# Editing a minibinder against Ciona macrophage migration inhibitory factor

The binder covered a surface of Ciona macrophage migration inhibitory factor formed by two helices and an adjoining loop. Nonpolar side chains lay in the middle of this patch, with acidic residues along one side and lysines around the rim.

Target sequence: MPEITIQTNVSSDKIASDLQEIVVELVSQHLNKPKANICVTVLTDLWMSFGESEEPCACCTVTSIVDFNAETCEKLAALLMPPLQKALGVSGTRFYLQFHEITAGIMGFQGTTVKVVRERKQSS

Starting binder, a helical design of 86 residues: SMVRRIKRKLAREIRRLLEEYGEDAIRELREFAREQDMEEEFEALLRGDGDIDAISVTFLILLLVRFRRWLRERRAARSGGGRRRR

A model of the two together, with the target as the first chain:
Amino acid sequence: MPEITIQTNVSSDKIASDLQEIVVELVSQHLNKPKANICVTVLTDLWMSFGESEEPCACCTVTSIVDFNAETCEKLAALLMPPLQKALGVSGTRFYLQFHEITAGIMGFQGTTVKVVRERKQSS
Amino acid sequence: SMVRRIKRKLAREIRRLLEEYGEDAIRELREFAREQDMEEEFEALLRGDGDIDAISVTFLILLLVRFRRWLRERRAARSGGGRRRR
């Protein structure tokens, strides 16, 4: 159940119009997650700084029920960051990507947890 | 490798879609590939004779995203849409 949030000071009219579709496809392919389960939020025009500068910058967070470790995250960063940098118009030196691991038991969905939803599908 | 498996899957899907939607789709994606300075990679994909390892997974993803956007726009135009004032 991936959730992706992008925060940037770049104006929405300067960002690739297909940014959300790009994020969905990248996450679906590289995390092997169904697109129907992917939620993307893009916050543009923010008052942000990076390294004491307000030049274009961004911070992206990927939260998912995935076994994140240093080796896996290094590979994912190499796959995800270059296309996101291009779509956002930010330098790689002014762009962070964070990986947040979450468990199915603490992610709410449909008035319960993802763990319970998955168990109901397995028993049916 | 996982990335190579993803490339093969994406290449098959793109070729299938191009066969289904014909030259209009090919023209759209060729123009996109030209904008990305990736025209040779696109032509190799069309022919099916290129080394998949030479084609970036990112380019394949961008092609698929562009194709799906083109298809949505085409479907909206052909349906005659709602009675908007535009």
């Amino acid at each position: 159940m991936p959730e992706i949030t992008i925060q940037t000071n770049v104006s929405s009219d300067k960002i690739a119009s297909d940014l959300q579709e790009i994020v969905v496809e990248l996450v679906s392919q590289h995390l092997n997650k169904p697109k129907a389960n992917i939620c993307v939020t893009v916050l543009t025009d923010l008052w942000m700084s990076f390294g004491e500068s307000e030049e274009p910058c961004a911070c992206c967070t990927v939260t998912s029920i995935v076994d994140f470790n240093a080796e896996t995250c290094e590979k994912l960063a190499a796959l995800l960051m270059p296309p996101l940098q291009k779509a956002l118009g930010v330098s790689g030196t002014r762009f962070y990507l964070q990986f947040h691991e979450i468990t199915a038991g603490i992610m709410g969905f449909q008035g319960t947890t993802v763990k319970v939803v998955r168990e109901r599908k397995q028993s049916s | 490798s996982m990335v190579r498996r993803i490339k093969r899957k994406l290449a098959r899907e793109i070729r299938r879609l191009l066969e289904e939607y014909g030259e209009d789709a090919i023209r759209e994606l060729r123009e996109f590939a030209r904008e990305q300075d990736m025209e040779e990679e696109f032509e190799a994909l069309l022919r099916g004779d290129g080394d998949i390892d030479a084609i970036s997974v990112t380019f394949l993803i961008l092609l698929l995203v562009r194709f799906r956007r083109w298809l949505r726009e085409r479907r909206a135009a052909r349906s005659g849409g709602g009675r908007r004032r535009r």

All structures and outcomes here were computed, and none was tested experimentally. Each trial was compared with the working design, the best one up to that point.

## Trial 1: M2F

All told, the M2F variant was predicted to bind the target much more weakly. Binder M2, at the start of helix 1, had no steady target contact, and with phenylalanine there the complex could not be modelled confidently. The contacts did not explain the loss.

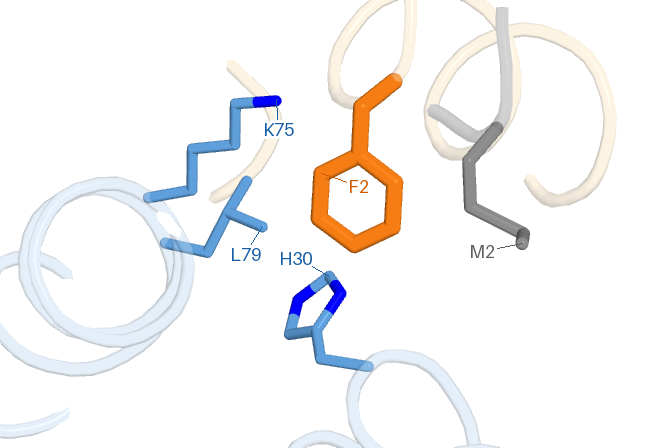
M2F near target H30, K75 and L79, with the old side chain gray, the new one orange and target residues blue. Dashes in these pictures mark polar contacts in a single prediction; only those that persist from model to model count as bonds in the text.

## Trial 2: L10S+Q36R

L10S+Q36R greatly destabilized the modelled complex. Binder L10 in helix 1 had only grazed target Q29, while Q36 in helix 2 had hydrogen-bonded to target K86. The variant had no reliable placement. Arginine may have repelled that lysine, or serine may have weakened the binder's own packing.

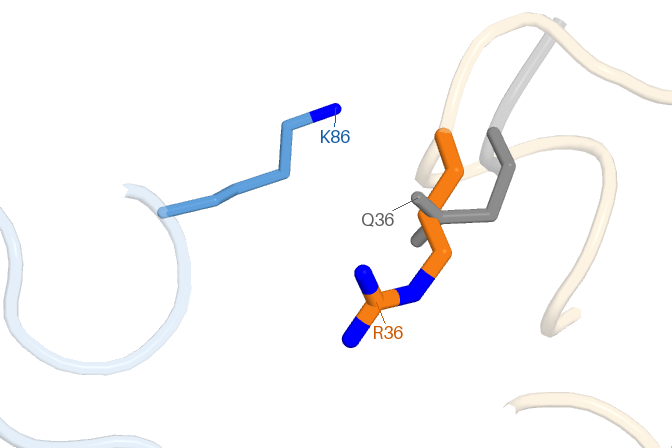
Q36R beside target K86.

## Trial 3: I6V

With I6V installed, the design was predicted to be a far inferior binder. Binder I6 in helix 1 had rested against target Q29, and the valine variant found no convincing position. Valine is just one carbon smaller, which suggested that isoleucine's full reach mattered.

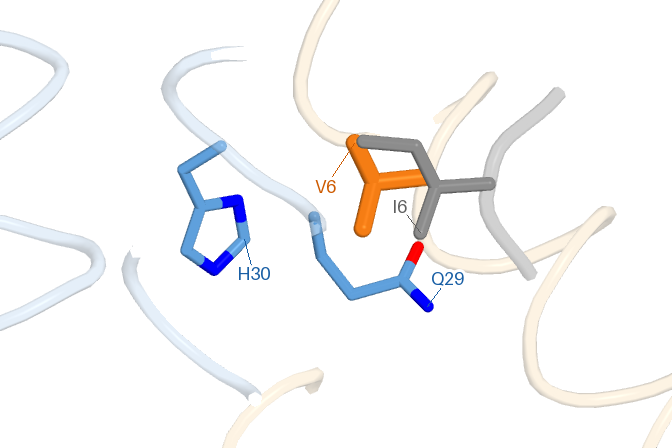
I6V near target Q29 and H30.

## Trial 4: R69D

With R69D, the binder was expected to hold the target much less avidly. Binder R69 in helix 4 had hydrogen-bonded to target S17 in the loop. The variant's placement was uncertain, but aspartate would bring negative charge toward target D18 and E21, making repulsion a plausible cause.

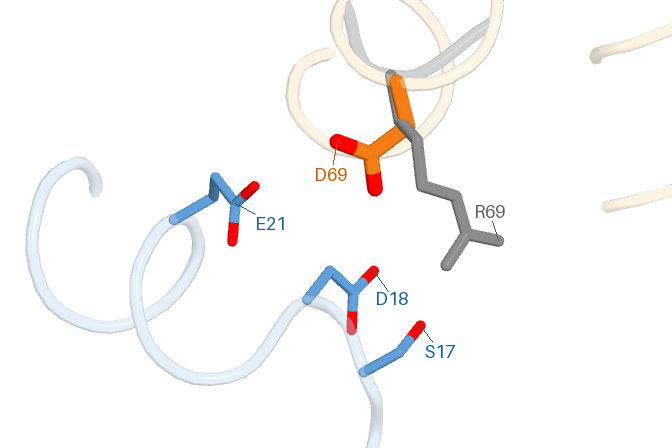
R69D laid onto the earlier pose, near target S17, D18 and E21.

## Trial 5: L10I+L62A

When L10I+L62A was applied, predicted binding weakened sharply. Binder L10 had been marginal at the interface, whereas L62 in helix 4 had packed against target I22. No dependable complex emerged. Alanine could have left a hydrophobic gap, though the branched isoleucine might also have disturbed helix 1.

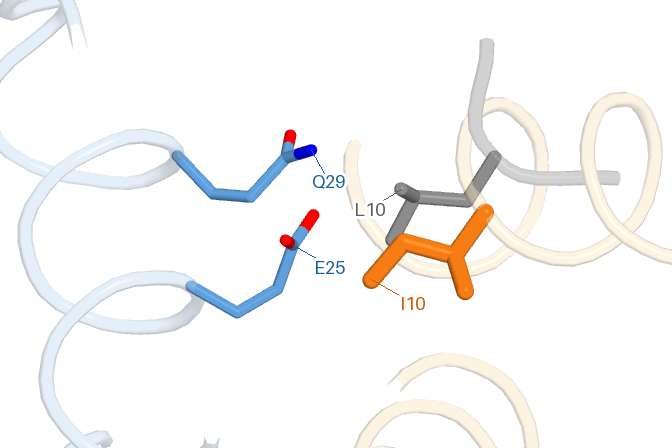
L10I near target E25 and Q29.

## Trial 6: R68Q+R72E

After R68Q+R72E, the binder showed a large loss in predicted affinity. In binder helix 4, R68 had formed a salt bridge with target E25, despite lying near the positive target K35, and R72 had formed one with target E21. The variant did not dock convincingly. Neutralizing one charge and reversing the other probably suited this acidic stretch poorly.

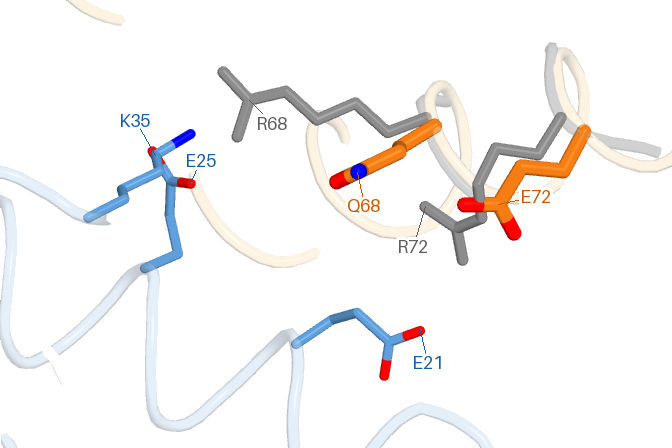
R68Q+R72E laid onto the earlier pose, near target E21, E25 and K35.

## Trial 7: R68H+R72N

Overall, the R68H+R72N variant was computed to bind more weakly. Shorter, largely neutral side chains replaced the arginines that had paired with target E25 and E21, and the placement was again uncertain. The loss was smaller than in trial 6, perhaps because no negative charge was added.

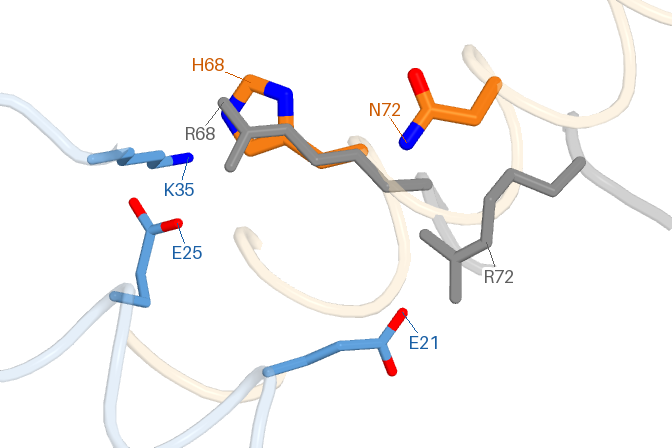
R68H+R72N near target E21, E25 and K35.

## Trial 8: V3Y+T58M

V3Y+T58M severely destabilized the predicted complex. Binder V3 in helix 1 had lain against target L79, and T58 in helix 4 against target P83. Both replacements were larger, and the variant had no trustworthy pose. Crowding at either site was possible.

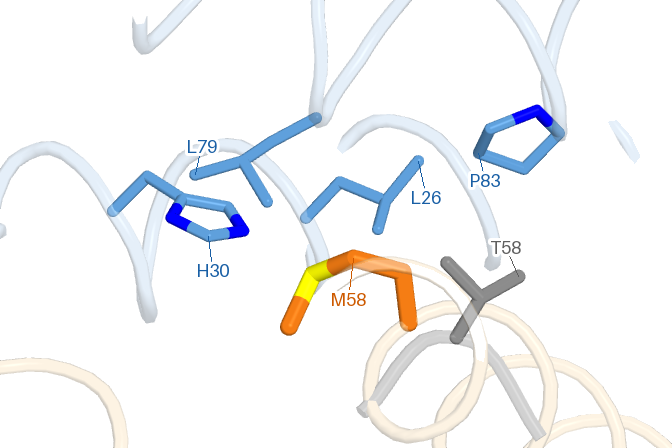
T58M near target L26, H30, L79 and P83.

## Trial 9: K9Q+T58D

With K9Q+T58D in place, the modelled binder proved far inferior. Binder K9 in helix 1 had hydrogen-bonded to target Q29, and T58 had touched target P83. The complex was too uncertain to show new contacts. Aspartate may have been costly to bury against proline, although K9Q could also have contributed.

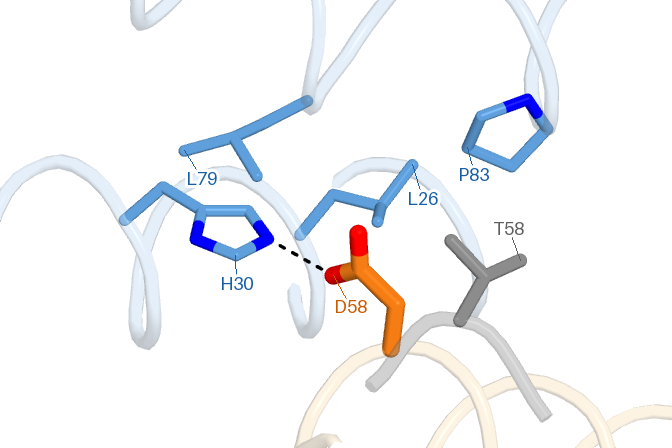
T58D near target L26, H30, L79 and P83.

## Trial 10: K9R

With K9R, the binder was expected to hold the target about as before. Arginine kept the hydrogen bond to target Q29, so either long, basic donor appeared to serve. The edit was not carried forward.

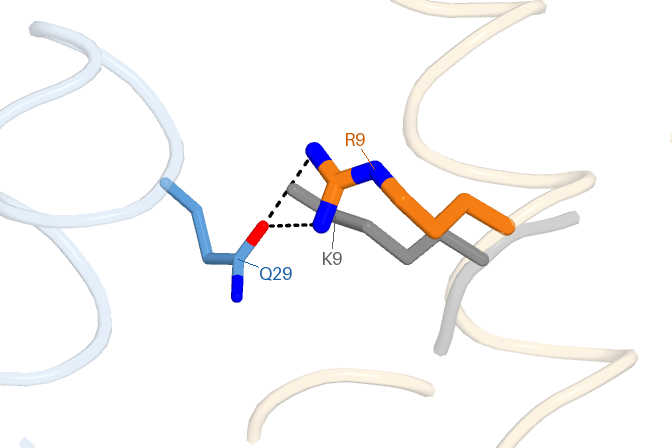
K9R beside target Q29.

## Trial 11: Q36N+R68K

When Q36N+R68K was applied, predicted binding persisted essentially unchanged. Binder N36 retained the hydrogen bond to target K86. Binder K68 lost the salt bridge to target E25 and remained near target K35. That bridge therefore seemed dispensable, at least with the positive charge kept and Q36N present. The starting sequence remained the working design.

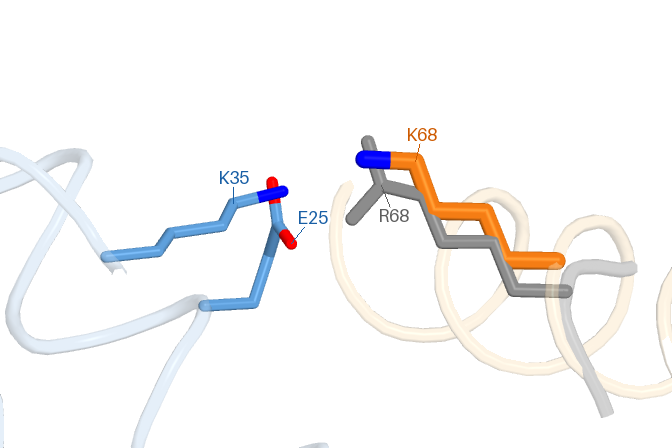
R68K near target E25 and K35.

## Trial 12: L64K

After L64K, the binder showed a loss in computed affinity. Binder L64 in helix 4 had only brushed target E25. Lysine might have paired with that glutamate, but the variant did not settle reliably on the target. Repulsion from target K35 or binder R68, or lost nonpolar packing, may have outweighed any attraction.

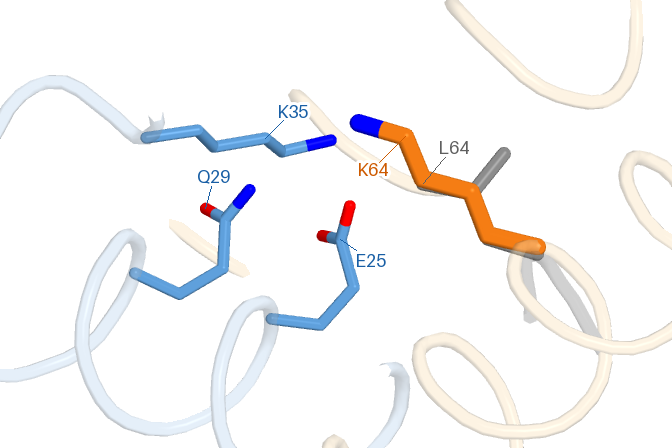
L64K near target E25, Q29 and K35.

## Trial 13: V57Y

All told, the V57Y variant was predicted to bind much more strongly. Binder V57 in helix 4 had simply packed against target H30. Tyrosine kept that contact, extended to target L79 and P83, and hydrogen-bonded to both H30 and the L79 backbone. Its ring and hydroxyl apparently suited a nonpolar site with polar partners, tying the binder to both target helices.

The surrounding contacts shifted too. Binder M2 gained target K75, and I6 moved from target Q29 to H30 and L79. Binder K9 lost its hydrogen bond to target Q29, and I61 left target E25. The V57Y variant became the working design.

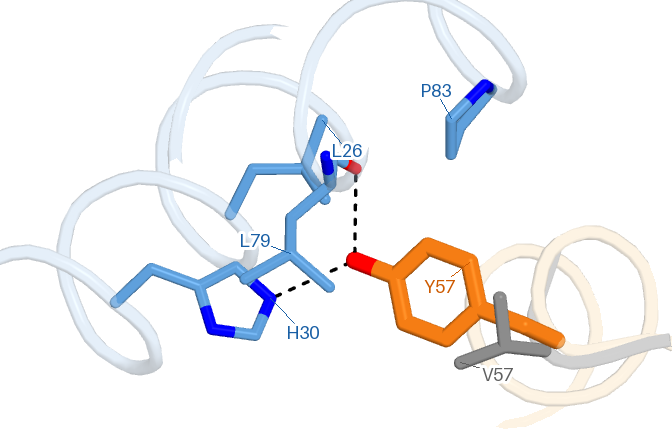
V57Y among target L26, H30, L79 and P83, with the old binder laid onto the new pose.

## Trial 14: M2F+E13Q

M2F+E13Q stabilized the modelled complex. Binder F2 lay against target K75 and L79, as methionine by now had. Further along helix 1, E13 had made no steady contact, but the neutral Q13 hydrogen-bonded to target Q29. Binder L10 also packed against Q29, while I61 lost target P83 and R69 lost its hydrogen bonds to target S17.

Both edits joined the working design, and neither could be credited alone. M2F had fared very poorly in trial 1, so its effect seemed to depend on the accompanying Y57, Q13 or both.

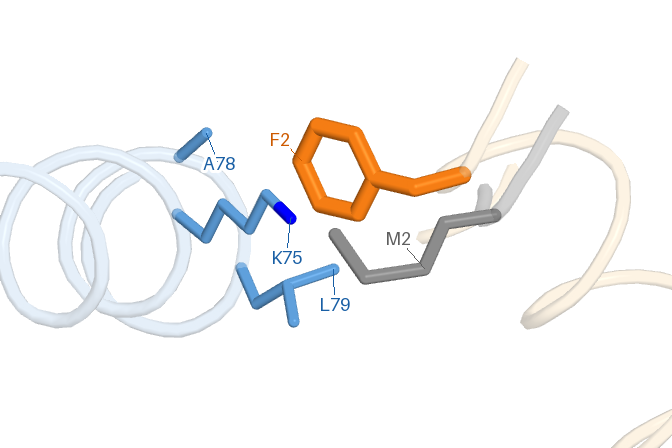
M2F near target K75, A78 and L79.

## Trial 15: V65L

With V65L installed, the design was predicted to be a much poorer binder. Binder V65 in helix 4 had nestled among target D18, E21, I22 and E25, and the leucine variant lacked a credible pose. This enclosed site probably had no room for a longer side chain.

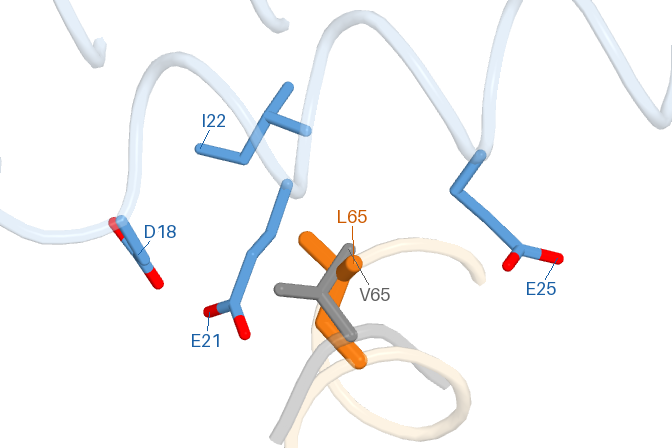
V65L among target D18, E21, I22 and E25.

## Trial 16: L64F+R68Y

With L64F+R68Y, the binder was expected to hold the target far less avidly. Binder L64 and R68 had both packed against target E25, with R68 also forming its salt bridge. The variant could not be placed with confidence. The aromatic rings may have crowded the glutamate while removing a favorable charge.

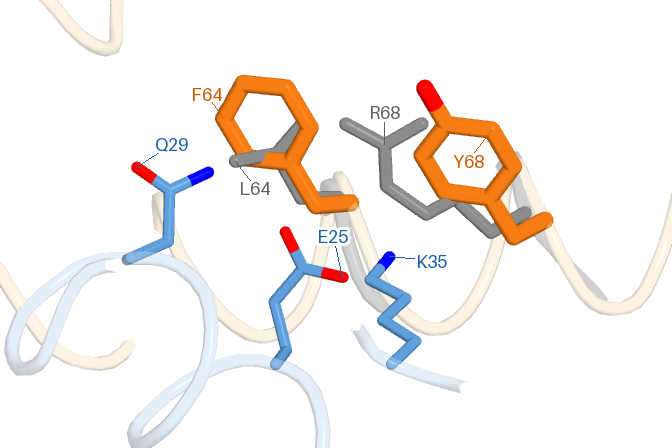
L64F+R68Y laid onto the earlier pose, near target E25, Q29 and K35.

## Trial 17: F2L+T58N

When F2L+T58N was applied, predicted binding weakened. Binder L2 still met target K75 and L79, and N58 still met target P83. Elsewhere, binder L62 lost its packing on target K86, and R69 its packing on target D18. This hinted at a small shift in fit, attributable to neither edit alone. The working design was retained.

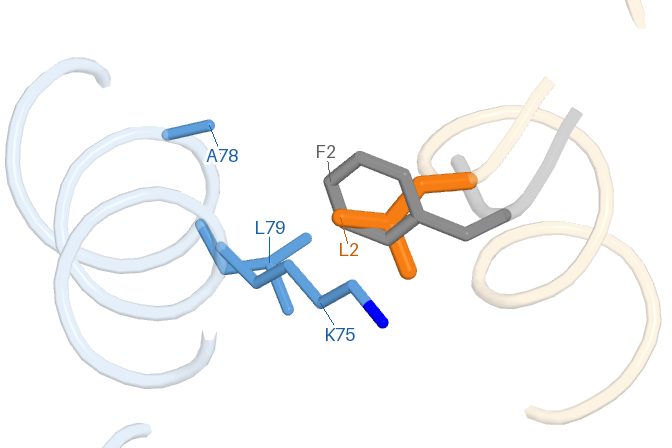
F2L near target K75, A78 and L79.

## The design with M2F+E13Q+V57Y

The best design overall carried M2F+E13Q+V57Y. Its interface was modelled confidently, and its predicted binding was far better than that of the start.

Final binder: SFVRRIKRKLARQIRRLLEEYGEDAIRELREFAREQDMEEEFEALLRGDGDIDAISYTFLILLLVRFRRWLRERRAARSGGGRRRR

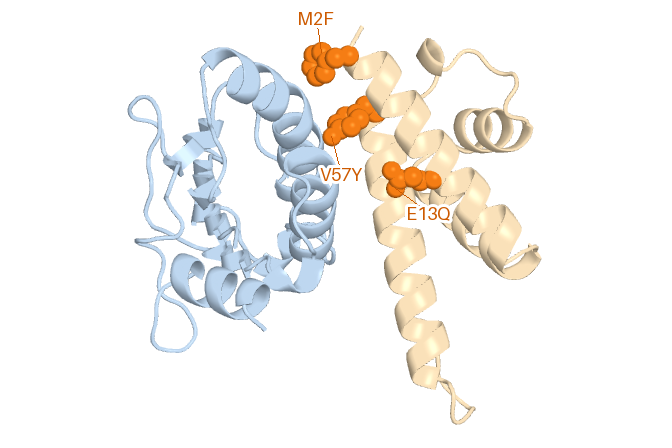
The whole final complex, with the target pale blue, the binder pale orange and side chains that differ from the start as orange spheres.

## What the predictions favored

Binder helix 4 carried most of the interface. The predictions most clearly favored tyrosine at position 57, packing on target L79 and P83 and hydrogen-bonding to target H30 and the L79 backbone. They also favored a compact valine at 65. The best design kept threonine at 58 against target P83, and aliphatic I61, L62 and L64 against target L26, I22 and E25, respectively.

At the acidic end, the predictions favored positive side chains at binder positions 68, 69 and 72, facing target E25, D18 and E21. Lysine was tolerated at 68 alongside Q36N. In helix 1, they favored isoleucine at 6 and, with Y57 present, the pairing of F2 against target K75 and L79 with Q13 bonded to target Q29. Binder L10 also rested on Q29.

The single edits to avoid were shortening binder I6, enlarging V65, placing lysine at 64, placing aspartate at 69 and adding F2 alone to the starting design. Replacing binder L10, T58, L62 or R72, or putting aromatics at 64 and 68, was also disfavored, though that evidence came only from paired edits.